The target is a type II toxin-antitoxin system HicA family toxin.

Target sequence: MGKHPDKHIRAALAYAERHGWAVVPSGKSAHAFCRLRCLQGHTEHQMSVWSTPRNPENHAKQIIRKVNECLPEQE

Starting nanobody, numbered sequentially along the chain: QVQLVESGGGLVQSGDSLRLSCTASGRTSRFDLMGWYRQAPGKRRELVADIDDDGDTDYADSVKGRFTISRDNTKDTVYLQMNSLKPEDTAVYYCNAFDLDDGSAYWGKGTQVTVSS

All structures and binding effects described here come from a prediction model, not from laboratory measurements.

The first step changes three CDR3 residues of the starting design, our initial reference: F to Y at position 98, D to Q at 101 and G to W at 103. Scored against the target, this variant shows a predicted loss in affinity. Originally, F98 rests against the target's Y15 and I64, D101 hydrogen-bonds to its H8, and the G103 backbone bonds to its R18. The variant cannot be placed reliably, so no single substitution can be blamed.

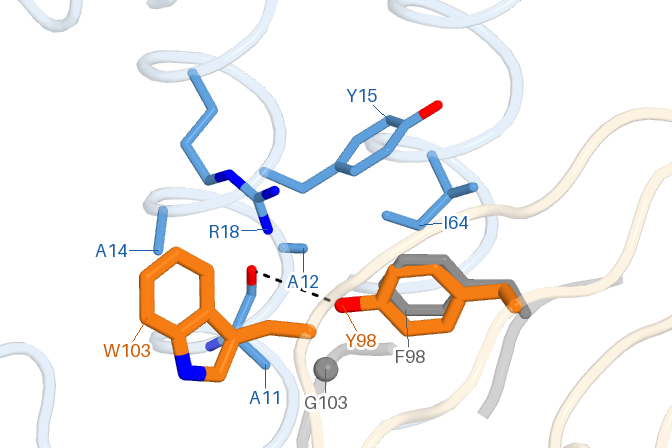
Binder positions 98 (F to Y) and 103 (G to W) near target Y15, R18 and I64, with old side chains gray, new ones orange and target residues blue. These views use one predicted model apiece and draw its polar contacts as dashes; the text counts only contacts that most of the models share.

When introduced into CDR2, D to P at position 53 is predicted to leave binding about the same. D53 forms a salt bridge with the target's K61 but also sits near its negatively charged E57. Proline keeps no steady contact, so losing an attraction and a repulsion together may even out. The reference stays.

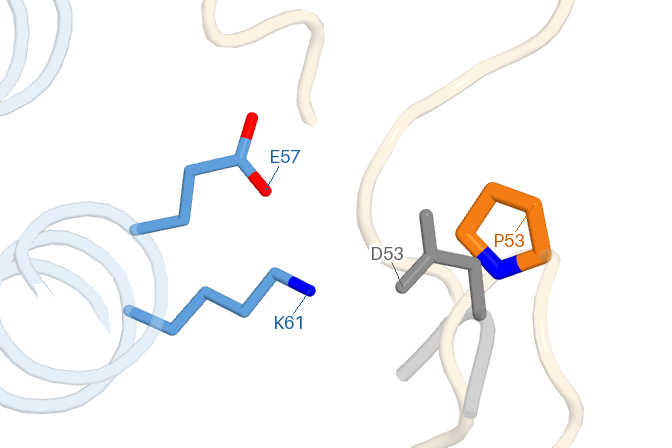
D to P at binder position 53, with target E57 and K61.

From what the model says, L to M at position 100 likely has little effect on binding, and it is not kept. Leucine lies against the target's H8, E57 and K61. Methionine trades E57 for A60, while the binder's D101 loses its hydrogen bond to H8. This CDR3 site seems to accept either of these similarly sized hydrophobic side chains.

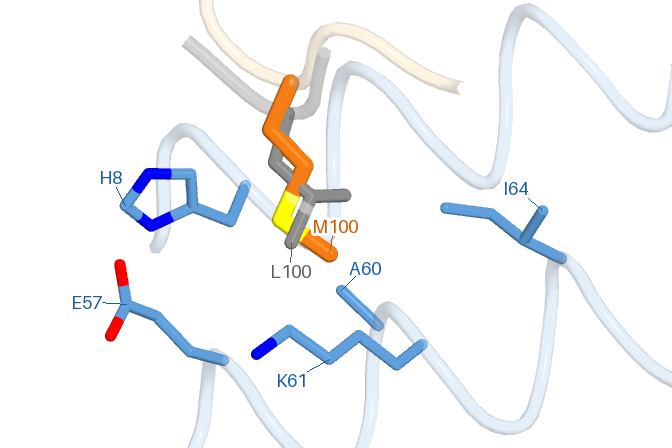
L to M at binder position 100, with target H8, E57, A60 and K61.

The variant with A to W at position 105, also in CDR3, shows a large predicted loss in affinity. Alanine's methyl group sits against the target's Y15, whereas the tryptophan variant has no dependable binding pose. There is probably too little room for so large a ring.

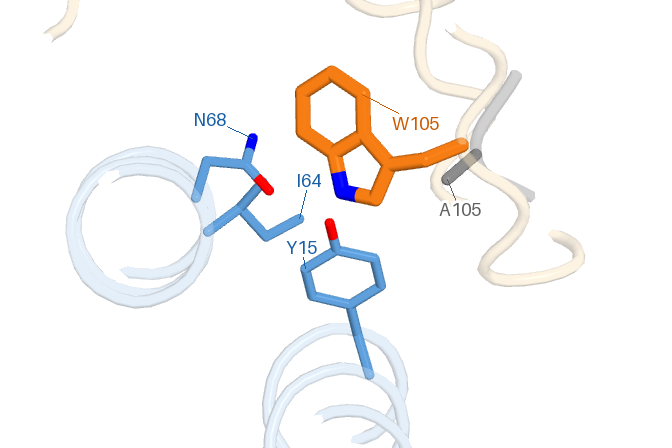
A to W at binder position 105, with target Y15, I64 and N68.

Placed in CDR2, D to W at position 50 is expected to impair binding. D50 lies against the target's R65 and forms a salt bridge with it. Tryptophan removes the complementary charge and adds bulk, either of which could explain why the model no longer settles on a pose.

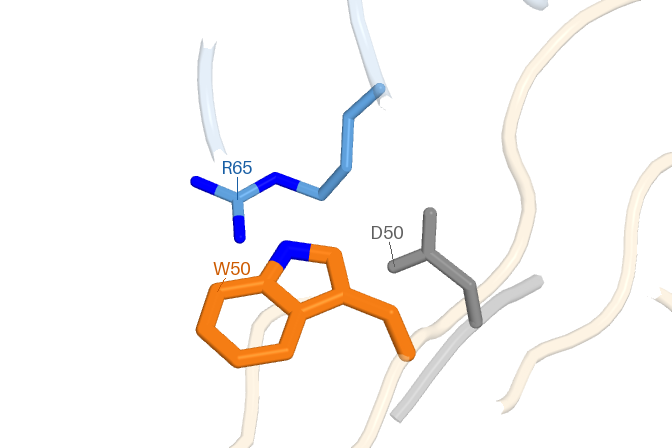
D to W at binder position 50, with target R65.

The next step combines D to R at position 50, D to E at 54 and L to P at 100. According to the model, this likely diminishes binding greatly, and no reliable pose emerges. Arginine puts a positive charge where D50 paired with the target's R65, and proline constrains the backbone where L100 met the target's H8, E57 and K61. Both are plausible causes, though neither is isolated. The binder's D54 had no stable contact to lose.

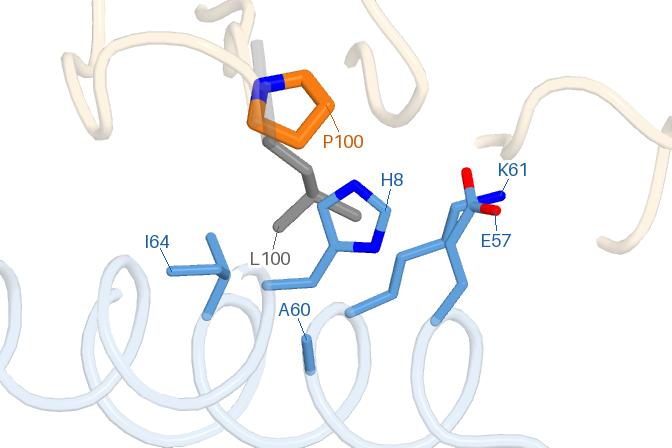
L to P at binder position 100, overlaid on the earlier design's pose, with target H8, E57, K61 and I64.

Scored against the target, A to G at position 105 gives a predicted gain in affinity and becomes the reference. Glycine only grazes the target's Y15, but contacts appear in the binder's framework: Y37 meets the target's E69, while L47 lies against its R65 and makes a backbone hydrogen bond to E69. Removing the methyl group may let the whole nanobody seat better, which fits the trouble with tryptophan here.

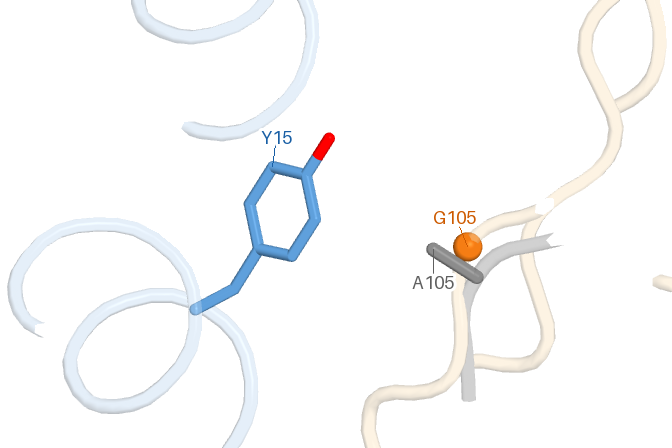
A to G at binder position 105, with target Y15.

Introduced together, L to N at position 33 in CDR1, L to V at 100 and G to A at 105 have little predicted effect on binding. N33 scarcely reaches the target's K61, which leucine pressed against, and V100 keeps only the target's H8. A105 regains contact with its Y15, and the binder's R44 gains a hydrogen bond to its H45. These shifts may offset one another, and the reference is unchanged.

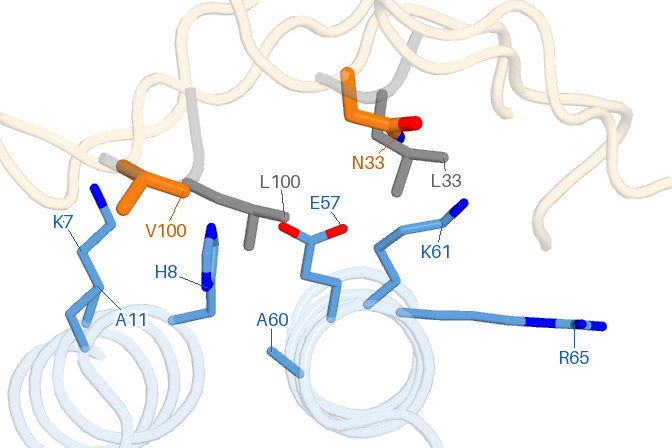
L to V at binder position 100 and L to N at 33, with target H8, E57, K61 and R65.

By the model's account, D to N at position 50 likely diminishes binding. Asparagine is nearly the same shape as aspartate but uncharged. The salt bridge to the target's R65 disappears, leaving only faint contact, and the binder's D58 also loses touch with R65. This near match in size suggests that the charge itself matters, so D50 stays.

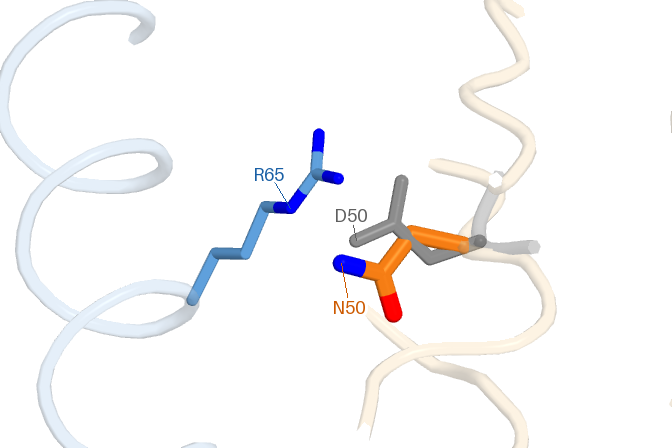
D to N at binder position 50, with target R65.

The variant with D to S at position 32, in CDR1, shows essentially no change in predicted affinity and is set aside. Serine removes a negative charge near the target's E57, but it merely brushes the target's K61, and the binder's Y37 loses contact with E69. Relieving this repulsion is apparently not enough.

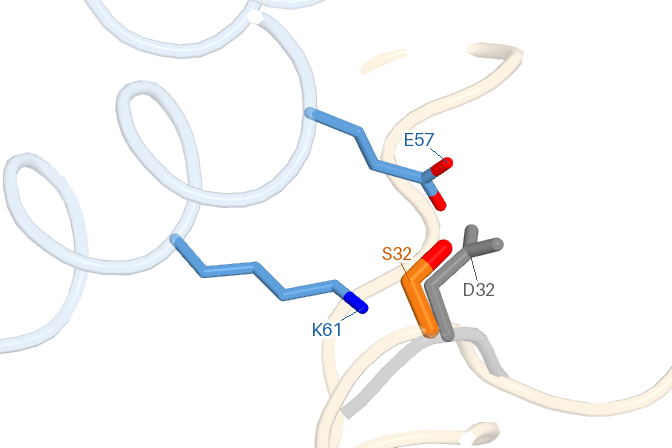
D to S at binder position 32, with target E57 and K61.

At the same site, D to F at position 32 is predicted to improve binding. Where aspartate offered only a like charge near E57, the ring packs against the target's H8, E57, K61 and I64. Even charged residues have nonpolar stretches of side chain that a ring can cover. Given the serine result, this packing probably supplies the gain, despite a lost salt bridge between the binder's D58 and the target's R65. F32 joins the reference.

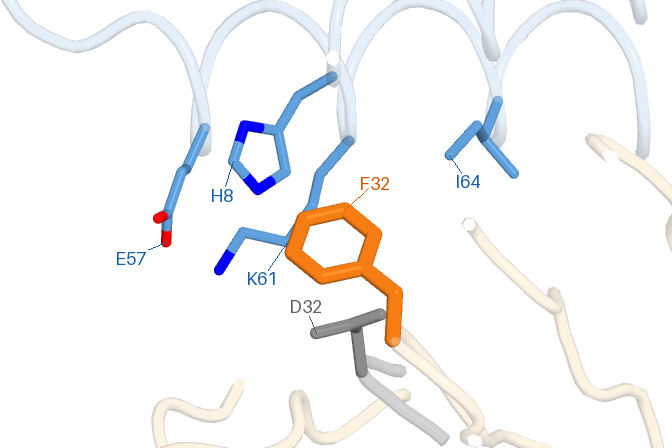
D to F at binder position 32, with target H8, E57, K61 and I64.

From what the model says, combining D to R at position 54, D to R at 102 and G to A at 103 likely enhances binding. In the current reference, D54 sits near the target's E57, and arginine turns that repulsion into a salt bridge. D102 hardly reached the target's R18, whereas R102 bonds to it through the backbone, so this contact is not charge pairing. A103 retains its backbone bond to R18 and adds packing on the target's A11, which the binder's L100 now also reaches. All three substitutions are carried forward, with their individual shares unknown.

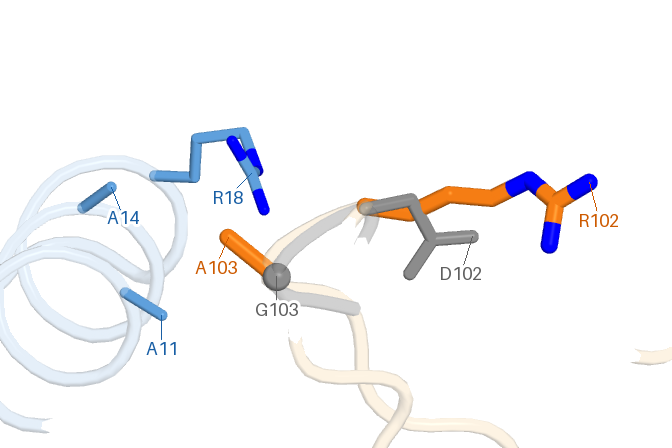
G to A at binder position 103 and D to R at 102, with target A11, A14 and R18.

A variant with L to F at position 100, S to G at 104 and G to Q at 105 shows a large predicted loss in affinity. F100 adds the target's I64 to its contacts with H8 and A11, and Q105 leans on the target's Y15. However, G104 loses serine's hydrogen bond to the target's R18, and the binder's Y37 and A103 lose their packing on E69 and A11, respectively. The missing bond or crowding at 105 could be responsible, and new contacts evidently need not mean a better fit.

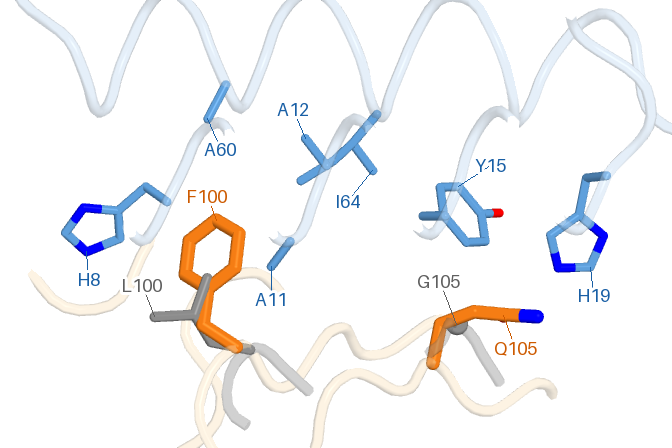
L to F at binder position 100 and G to Q at 105, with target H8, A11, Y15 and I64.

When introduced together, F to L at position 32, F to Y at 98 and S to F at 104 are expected to impair binding. L32 only skims the target's H8 and E57, losing K61 and I64. Y98 keeps the target's Y15 and I64 but loses A11, and F104 packs against its R18 in place of a hydrogen bond. Any of these could contribute, and none is kept.

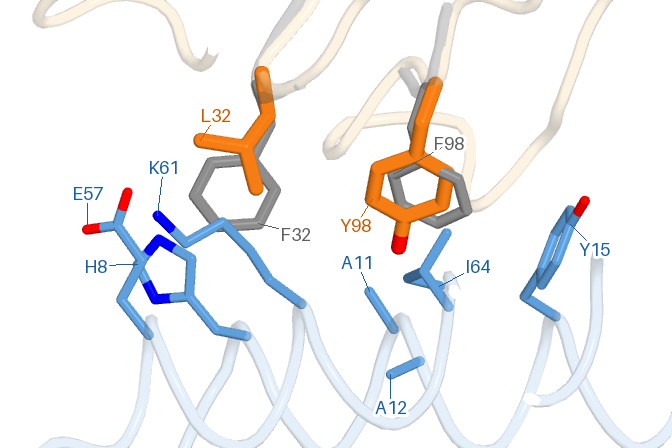
F to Y at binder position 98 and F to L at 32, with target H8, A11, Y15, E57 and I64.

The model suggests that N to S at position 96, R to I at 102 and A to L at 103 together likely weaken binding. The shorter S96 loses asparagine's hydrogen bond to the target's N68. Neither I102 nor L103 keeps its backbone bond to the target's R18, although L103 still touches A11. Side chains can shift a loop and so disturb its backbone bonds, which may be happening here. The reference holds.

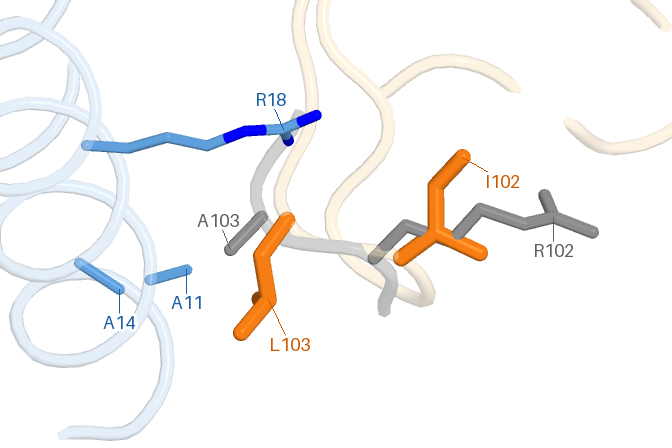
A to L at binder position 103 and R to I at 102, with target A11, A14 and R18.

Scored against the target, F to N at position 32 gives a predicted loss in affinity. Asparagine makes no lasting contact where the ring covered the target's H8, E57, K61 and I64. This single substitution supports the inference that the site rewards a large nonpolar surface.

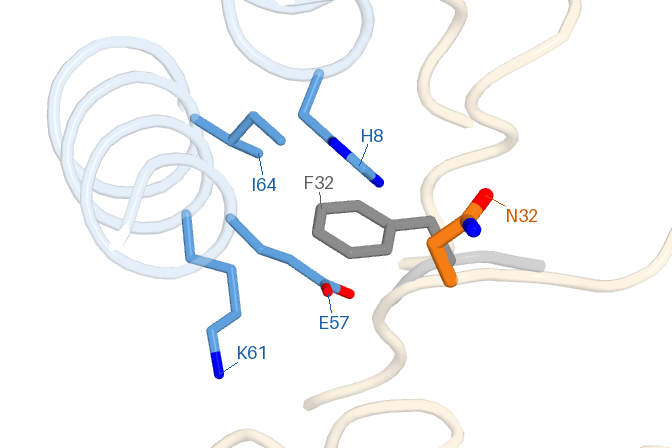
F to N at binder position 32, with target H8, E57, K61 and I64.

The best design therefore carries F32, R54, R102, A103 and G105. It is predicted to bind far better than the start, with moderate confidence in the modelled interface.

Final sequence: QVQLVESGGGLVQSGDSLRLSCTASGRTSRFFLMGWYRQAPGKRRELVADIDDRGDTDYADSVKGRFTISRDNTKDTVYLQMNSLKPEDTAVYYCNAFDLDRASGYWGKGTQVTVSS

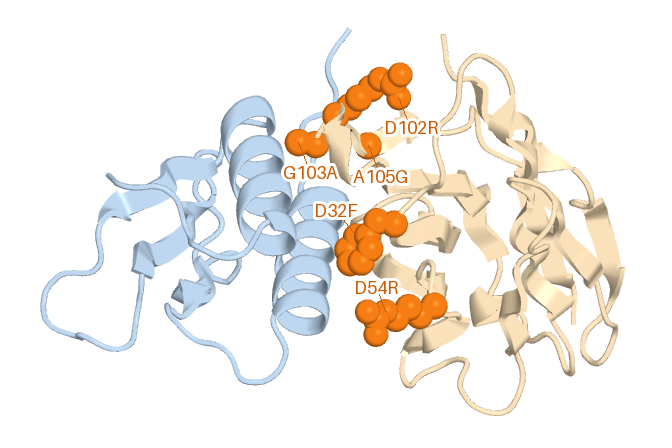
The whole final complex, with the target pale blue, the binder pale orange and side chains that differ from the start as orange spheres.

Against this target's largely helical site, the predictions favor an aromatic ring at binder position 32, covering the target's H8, E57, K61 and I64, and a negative charge at 50, facing its R65. They also favor glycine at 105, beside the target's Y15. These preferences have the clearest support because they come from single substitutions.

With less direct evidence, the predictions favor a positive charge at binder position 54 for the target's E57, and hydrophobic F98 and L100 along its H8, A11, Y15 and I64. The binder's R102, small A103 and hydroxyl-bearing S104 hold the target's R18 through hydrogen bonds, while N96 bonds to its N68. The unchanged framework residues Y37, R44, L47 and W107 extend the modelled interface over the target's H42, E44, R65, N68, E69 and L71.

The predictions argue against bulk at binder position 105, removing the charge at 50, small polar residues at 32, and combinations that cost CDR3 its hydrogen bonds to the target's R18.